The surface this nanobody covers is a short strand and several nearby loops on a cupredoxin-like domain-containing protein from Alicyclobacillus, a patch that mixes charged and greasy side chains. Structures and effects on binding alike are computed estimates, and none has been tested by experiment.

Target sequence: MPRWMAAAAVCLVCVFPANAEAAARTVEIQATDQGFVPANVIAMVDQPIHLHVVNKGTRVHQFSIPFYRIFSRNLGPGEVTDIEFAPWTQGRYEMASDPGGNMSPEFRGWFIVTDQK

Starting nanobody: QVQLVESGGGLVRPGGSLRLSCAASGSTESILAMGWYRQAPGKQRELVARIFLPDITKYADSVKGRFTISRDNAKNAVYLQMNSLKPEDTAVYYCNAMNKGYTVVMYWGQGTQVTVSS

This is the structural model for those sequences.
Amino acid sequence: MPRWMAAAAVCLVCVFPANAEAAARTVEIQATDQGFVPANVIAMVDQPIHLHVVNKGTRVHQFSIPFYRIFSRNLGPGEVTDIEFAPWTQGRYEMASDPGGNMSPEFRGWFIVTDQK
Amino acid sequence: QVQLVESGGGLVRPGGSLRLSCAASGSTESILAMGWYRQAPGKQRELVARIFLPDITKYADSVKGRFTISRDNAKNAVYLQMNSLKPEDTAVYYCNAMNKGYTVVMYWGQGTQVTVSS
């Protein structure tokens, strides 16, 4: 039972700056043994985005968007990585799980950057 | 590994000017871009101006012609000259840097308040 999260919640006595965490839209991405959920992520050009990536599978996975030079560490089952950045070029970009780092990803999805809502 | 320190915010009347400064320290040799975002109450943080190395600039449409981003020759500081300020420019302004190392890492300053009111 995650009562340590209650202890981490006691750390919420530490006041967060009102602006920083609310500025970036958070998108949850699950890396499963079969692929990403969702398989397509939509972002706005020049808008900060926070990607919360969690390995929901039983094998090691990874998260990358090579065009933006985003590469996570390998993620064991249940592990998470958090990525915040502002994409600067419109387009449709591959996101991938490549836990070997050998340019042979086990599965792919799309990170789509638009200038429209 | 990059620290950003903003200065120059304050209270100014409409039509006035302010100059924001942002100094970067630490591992600055791999900085891809520096710039300014702002966040007004109840709104999302938005790009104001950004400079990509060596000198490619981008401005939000709402500030074009009034704001100018510039960089120190040493490439460790950026400035935002804000002229013809309007009440709608009121926001917290955040310096931002993106470092290109082996993975992109984004850094934010603590923010500086700009208030434009009569």
């Amino acid at each position: 039972m995650p009562r340590w999260m209650a202890a981490a919640a006691v750390c919420l006595v530490c006041v967060f700056p009102a602006n920083a965490e609310a500025a970036a839209r958070t998108v949850e991405i699950q890396a499963t043994d079969q692929g990403f959920v969702p398989a397509n992520v939509i972002a706005m050009v020049d808008q900060p985005i926070h990607l919360h990536v969690v390995n929901k599978g039983t094998r090691v996975h990874q998260f990358s968007i090579p065009f933006y030079r985003i590469f996570s560490r390998n993620l064991g089952p249940g592990e998470v990585t958090d990525i915040e950045f502002a994409p600067w070029t419109q387009g449709r970009y591959e996101m991938a799980s490549d836990p070997g780092g050998n340019m042979s990803p086990e599965f792919r999805g799309w990170f789509i950057v638009t200038d429209q809502k | 590994q990059v620290q950003l320190v903003e200065s120059g915010g304050g209270l100014v009347r409409p039509g006035g000017s302010l100059r924001l400064s942002c100094a970067a320290s630490g591992s600055t040799e791999s900085i891809l871009a520096m710039g300014w975002y702002r966040q007004a109450p109840g709104k999302q943080r938005e790009l104001v101006a950004r400079i990509f190395l060596p000198d490619i600039t981008k401005y939000a449409d709402s500030v074009k012609g009034r704001f100018t981003i510039s960089r120190d020759n040493a490439k460790n500081a950026v400035y935002l000259q804000m002229n013809s300020l309007k009440p709608e420019d009121t926001a917290v302004y955040y310096c931002n840097a993106m470092n290109k190392g082996y993975t992109v890492v984004m850094y934010w300053g603590q923010g500086t308040q700009v208030t434009v009111s009569s």

Numbering runs sequentially along each chain, with no antibody scheme applied. Swapped residues are always the binder's, and the residues they touch are the target's.

At the start, the binder's Arg50 and Lys58 form salt bridges with the target's Asp46, while its Leu32, Phe52 and Met98 rest against the target's Trp88. CDR3 also reaches the target's loop at Arg69 to Phe71 and its strand at Glu84 and Phe85.

The first round puts lysine in place of Arg50, the CDR2 partner of Asp46, and phenylalanine in place of Tyr102, a CDR3 residue that only grazes Arg69 and Phe71. This binder is predicted to engage the target far less tightly than the starting design, and no reliable pose emerges. Lysine keeps the charge but lacks arginine's broad hydrogen-bonding head, which may matter, though neither swap is tested alone.

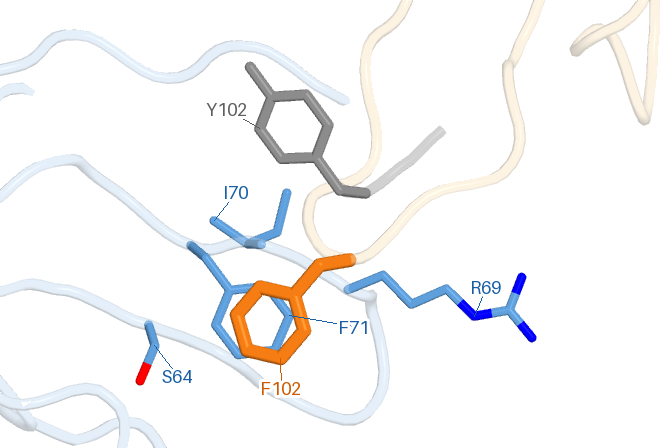
Phenylalanine in place of Tyr102, overlaid on the earlier pose near the target's Arg69, Ile70 and Phe71, with the old side chain gray, the new one orange and target residues blue. Only one of the repeated predictions is pictured each time, with dashes for its possible hydrogen bonds; the text counts only contacts that most of the models share.

The second round tries leucine in place of the same lightly touching Tyr102. For predicted binding, the swap is highly beneficial, and this becomes the working design. Leucine brushes Arg69 and Phe71 just as faintly, and the binder's Met106 loses its contact with Glu84, so the contacts do not explain the gain.

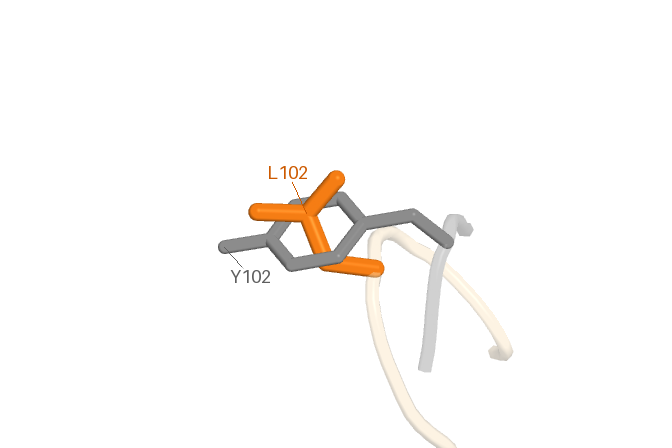
Leucine in place of Tyr102, with no target residue near enough to draw.

The third round makes two CDR3 swaps: tyrosine in place of Lys100, which lies against the like-charged Arg69, and lysine in place of Val105, which skims Glu84. The modeled result is improved binding, and both join the working design. Tyr100 packs against Arg69 and Ile70 and hydrogen bonds to the backbone of Tyr68. The binder's Val104 and Lys105 make backbone-to-backbone hydrogen bonds with Glu84, while its Thr103 and Val104 give up their bonds to the Arg69 to Phe71 loop. Val104 also gains contact with Ile83, and the binder's Met98 with Phe85. Relief of charge repulsion and better pairing with the strand are both plausible causes.

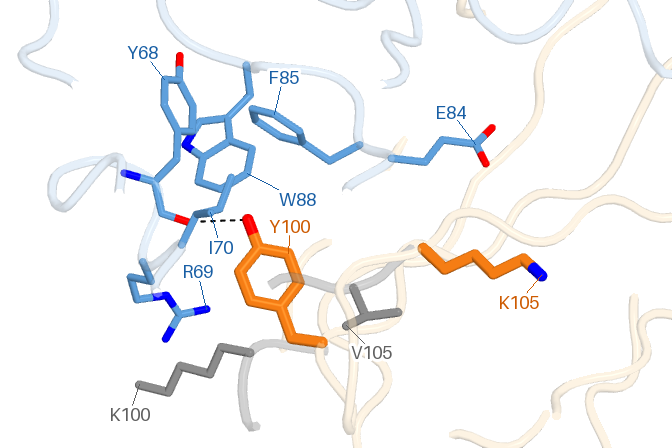
Tyrosine in place of Lys100 and lysine in place of Val105, with the target's Tyr68, Arg69, Ile70 and Glu84.

The fourth round puts arginine in place of Met98, which sits in CDR3 against Phe85, Ala86 and Trp88. The variant is expected to bind far less tightly than the working design, and it has no dependable pose. A charged group probably fits poorly in this nonpolar spot.

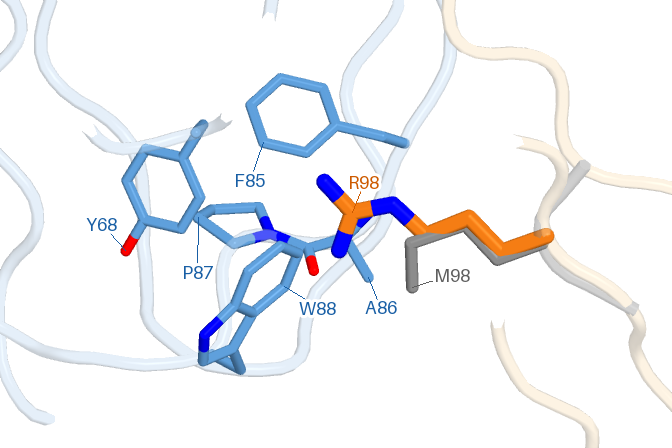
Arginine in place of Met98, overlaid on the earlier pose by the target's Phe85, Ala86 and Trp88.

The fifth round has isoleucine in place of Val104, which touches Ile83, and tyrosine in place of Lys105; both old residues pair with the backbone of Glu84. The combination is predicted to be very harmful. Ile104 holds no lasting contact, while Tyr105 reaches Ile70, Ile83 and the backbone of Phe71. The binder's Trp108 gains a hydrogen bond to Glu84, but its Met98 leaves Phe85. CDR3 seems to shift, and the new contacts apparently cannot make up for the lost strand pairing.

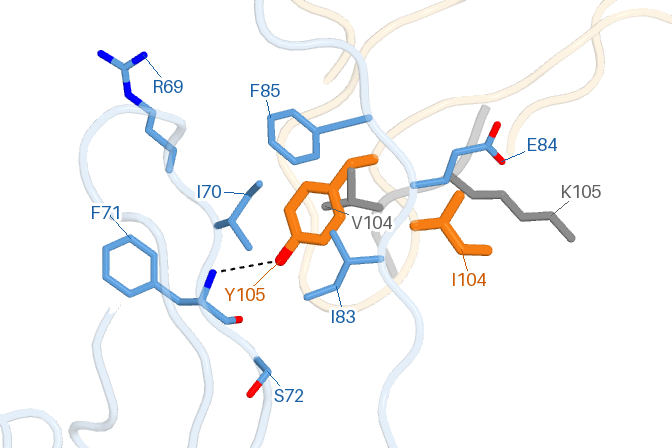
Isoleucine in place of Val104 and tyrosine in place of Lys105, with the target's Ile70, Phe71, Ile83 and Glu84.

The sixth round tries leucine alone in place of Val104, the neighbor of Ile83 and Glu84. Modeling gives severely impaired binding. Leu104 touches Ile70 instead of Ile83, and both it and Lys105 lose their backbone bonds to Glu84. Greasiness alone is evidently not enough here, and the side chain's shape may decide whether the backbone stays paired.

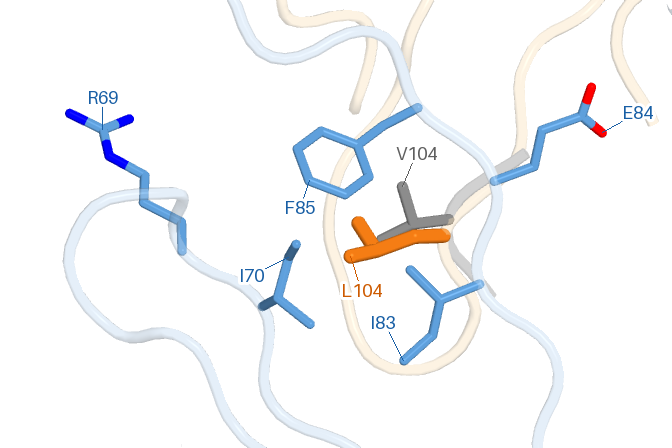
Leucine in place of Val104, among the target's Ile70, Ile83 and Glu84.

The seventh round combines tyrosine in place of Phe52, which leans on Trp88 from CDR2, with leucine in place of Lys105, the backbone partner of Glu84. This binder is predicted to hold the target far more weakly than the working design. With no trustworthy pose, the cost could lie in the added hydroxyl near Trp88, a disturbed CDR3, or both.

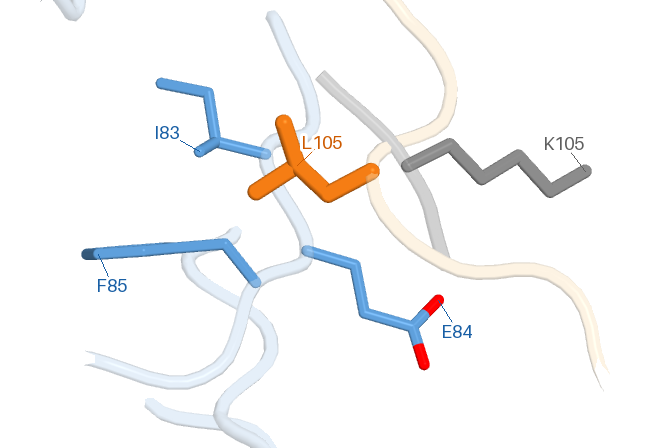
Leucine in place of Lys105, overlaid on the earlier pose beside the target's Ile83, Glu84 and Phe85.

The eighth round puts phenylalanine in place of Arg50, the salt-bridge partner of Asp46. The computed effect on binding is very damaging. The nanobody adopts a different pose, with Phe50 against Arg69. A neutral ring cannot pair with a carboxylate, which suggests that the salt bridge helps fix the binder's orientation.

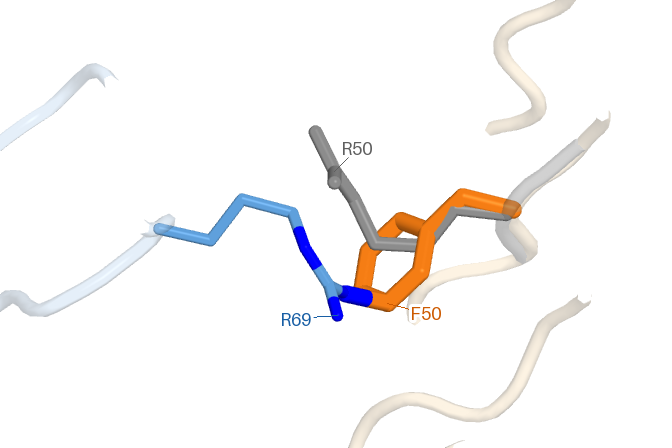
Phenylalanine in place of Arg50 beside the target's Arg69, with the old binder overlaid on the new pose.

The ninth round has valine in place of Phe52, on Trp88, and phenylalanine in place of Met106, which spans Pro48, Glu84, Phe85 and Ala86 from CDR3. The prediction is much poorer binding, without a settled pose. Valine offers Trp88 less surface, and a rigid ring may not fit where flexible methionine does; this round cannot separate the two.

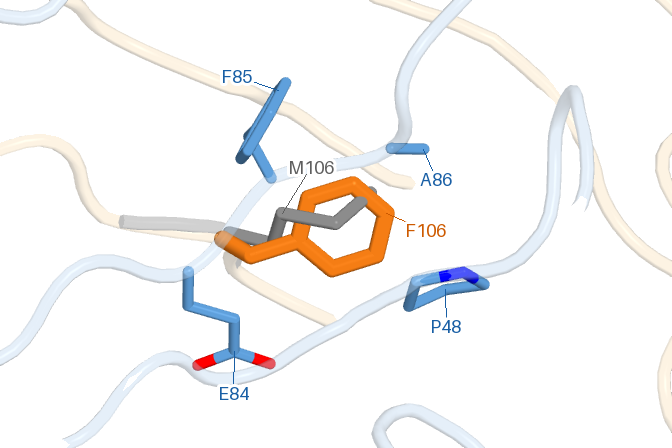
Phenylalanine in place of Met106, overlaid on the earlier pose by the target's Pro48, Glu84, Phe85 and Ala86.

The tenth round tries methionine in place of Leu32, in CDR1, and asparagine in place of Phe52, both of which touch Trp88. The variant is expected to engage far less tightly than the working design. Neither new residue keeps a stable contact, and Lys105 loses its bond to Glu84, although the binder's Arg45 gains a backbone hydrogen bond to the target's Gln47. Uncovering the tryptophan is the likely cost.

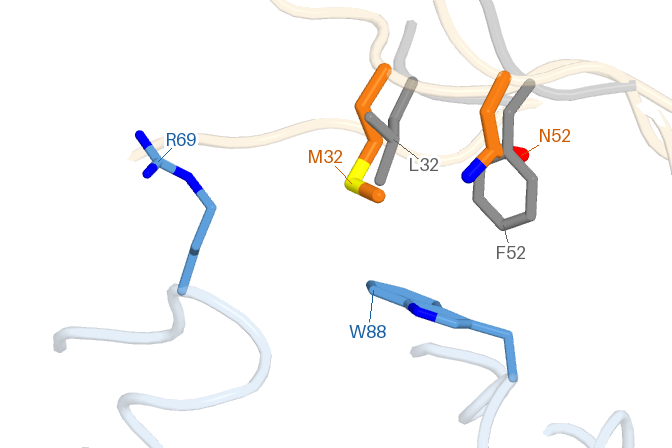
Methionine in place of Leu32 and asparagine in place of Phe52, with the target's Arg69 and Trp88.

The eleventh round puts aspartate in place of Met98, against Phe85, Ala86 and Trp88. For modeled binding this is very harmful, and the pose is uncertain. Both signs of charge have now fared badly here, consistent with a site that prefers a nonpolar side chain.

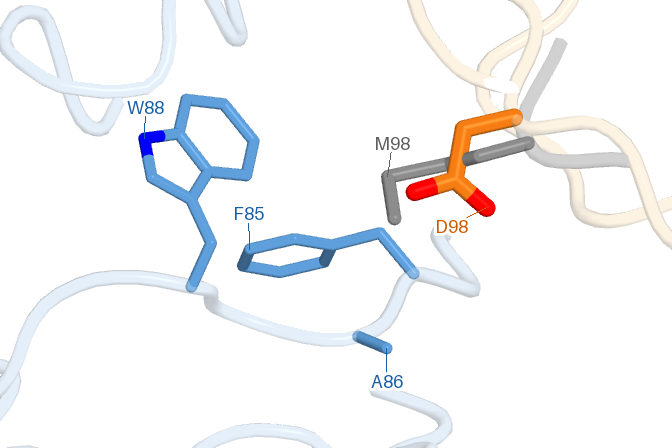
Aspartate in place of Met98, near the target's Phe85, Ala86 and Trp88.

The twelfth round tests valine in place of Phe52 by itself, changing one of the residues on Trp88. Modeling shows sharply impaired binding. Val52 makes no persistent contact, and a new touch between the binder's Val104 and Ile70 does not compensate. Valine seems too short to reach the indole, and this swap alone could account for the ninth round's result.

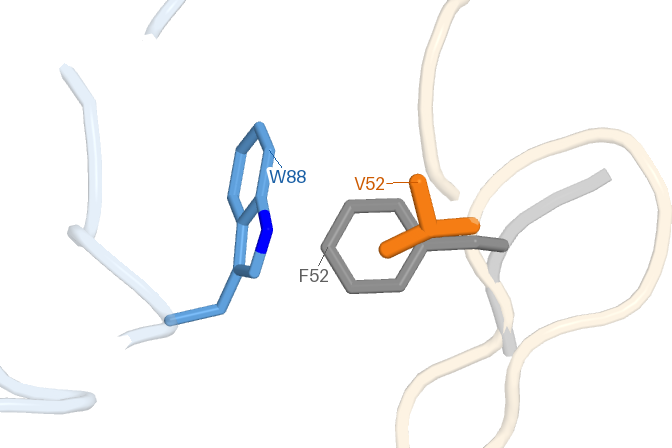
Valine in place of Phe52, with the target's Trp88.

The thirteenth round pairs arginine in place of Met98 with glutamate in place of Met106; both methionines lie on Phe85 and Ala86. Predicted binding is far weaker than for the working design, with no credible pose. Arg98 is already costly alone, and Glu106, which would put an acid near Glu84, does not rescue it.

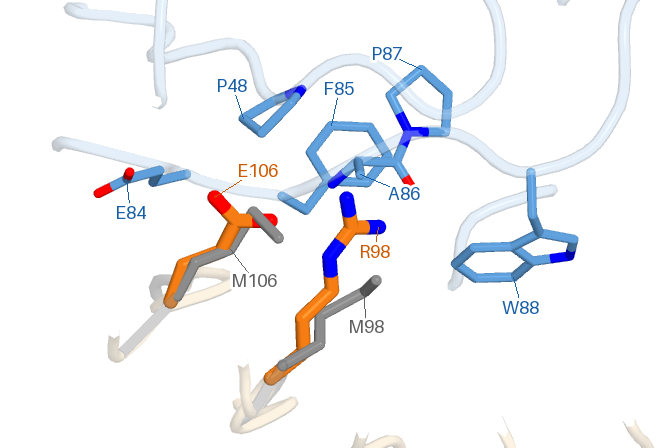
Arginine in place of Met98 and glutamate in place of Met106, overlaid on the earlier pose by the target's Glu84, Phe85, Ala86 and Trp88.

The fourteenth round has asparagine in place of Thr103, which just brushes Asp82, and proline in place of Met106, which covers Pro48 and Glu84 to Ala86. The pair is computed to be strongly detrimental, and the binder cannot be placed reliably. Proline removes a long side chain and constrains the backbone beside the strand pairing, making it the likelier cause, though it is not isolated.

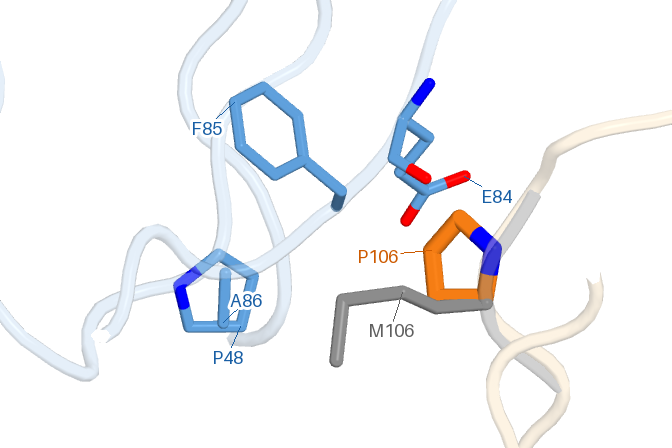
Proline in place of Met106, overlaid on the earlier pose near the target's Pro48, Glu84 and Phe85.

The fifteenth round puts aspartate in place of Leu53, a CDR2 residue with no regular target contact, and tyrosine in place of Val104, which touches Ile83 and pairs with Glu84. The modeled result is improved binding, and both enter the working design. Tyr104 keeps valine's contacts, adds packing against Ile70 and Phe71, and hydrogen bonds to the backbone of Phe71. It thus links the target's strand and loop, which leucine did not. Asp53 still makes no regular contact, so the tyrosine is the more plausible source of the gain, although the two arrive together.

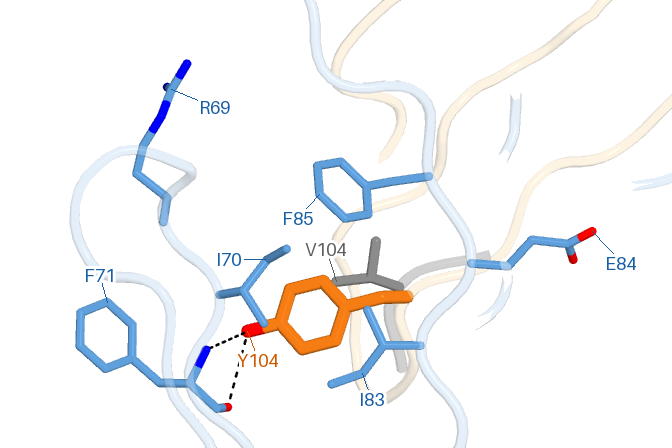
Tyrosine in place of Val104, among the target's Ile70, Phe71, Ile83 and Glu84.

The sixteenth round combines arginine in place of Met98, on Phe85, Ala86 and Trp88, with histidine in place of Tyr104, which spans strand and loop. This binder is predicted to engage far less tightly than the working design and lacks a clear pose. Given the earlier cost of Arg98, little can be learned about histidine.

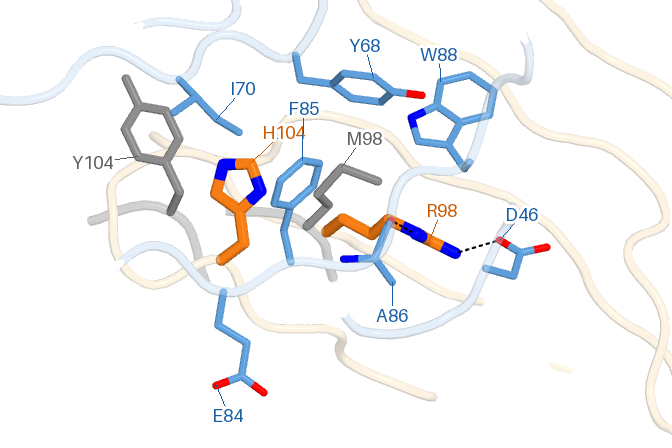
Arginine in place of Met98 and histidine in place of Tyr104, with the target's Ile70, Glu84, Phe85 and Trp88.

The seventeenth round tries glycine in place of Tyr104, whose ring lies on Ile70, Phe71 and Ile83. The swap is expected to be very harmful to binding. Gly104 keeps the backbone bond to Glu84 and Met106 adds another, but the ring's contacts vanish, and the binder's Tyr100 loses its hold on Tyr68 and Ile70. Backbone pairing appears insufficient by itself, and the ring may also steady Tyr100.

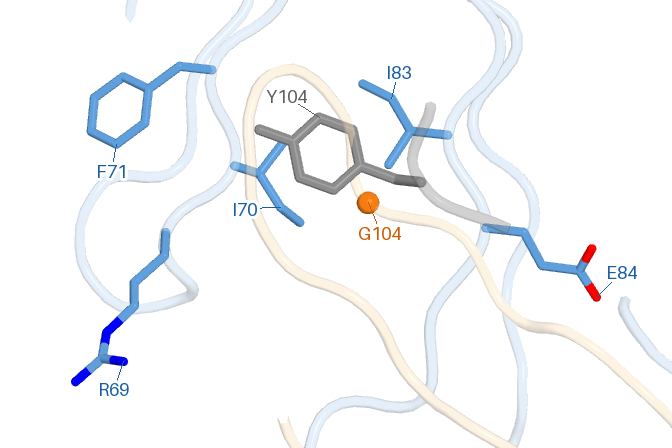
Glycine in place of Tyr104, with the target's Ile70, Phe71, Ile83 and Glu84.

The eighteenth round puts aspartate in place of Tyr104, between Ile70, Phe71 and Ile83. Modeling gives greatly impaired binding and no convincing pose. A short acid probably suits neither these greasy neighbors nor the nearby Asp82 and Glu84.

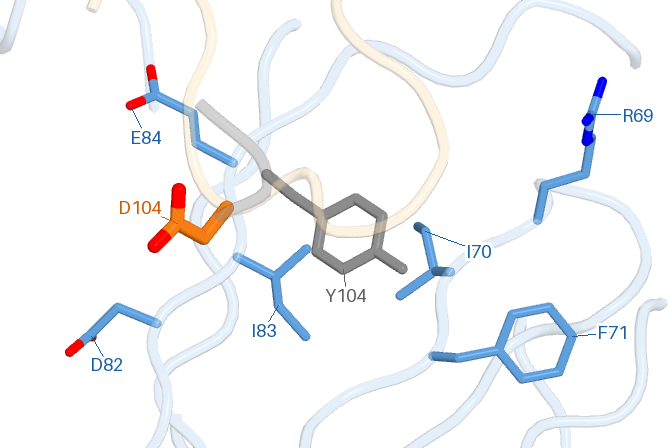
Aspartate in place of Tyr104, near the target's Ile70, Phe71, Asp82, Ile83 and Glu84.

The best design overall is the one from the fifteenth round, carrying Asp53, Tyr100, Leu102, Tyr104 and Lys105. It is predicted to bind far better than the starting nanobody, and its interface is modeled with confidence.

Final nanobody: QVQLVESGGGLVRPGGSLRLSCAASGSTESILAMGWYRQAPGKQRELVARIFDPDITKYADSVKGRFTISRDNAKNAVYLQMNSLKPEDTAVYYCNAMNYGLTYKMYWGQGTQVTVSS

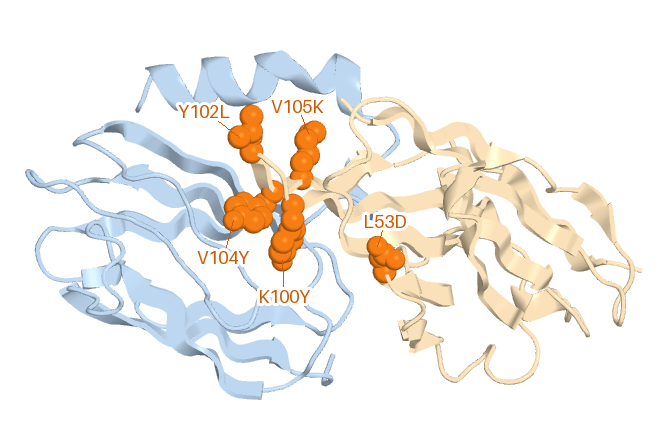
The whole final complex, with the target pale blue, the binder pale orange and the side chains that differ from the start as orange spheres.

The predictions favor a binder that meets the target's Asp46 with positive charge, through Arg50 supported by Lys58, and covers the target's Trp88 and the nearby Phe85 and Ala86 with nonpolar side chains: Leu32, an aromatic Phe52, and flexible methionines at 98 and 106. In CDR3 they favor backbone pairing with the target's Glu84, together with a tyrosine at 104 that packs on its Ile70, Phe71 and Ile83 and bonds to the loop backbone. Tyr100 against the target's Arg69 is favored in company with Lys105, and leucine is preferred to tyrosine at 102 for reasons the contacts leave open. They argue against removing the charge at 50, shrinking 52, placing either charge at 98, using leucine, glycine or aspartate at 104, and trading the strand pairing for new side-chain contacts.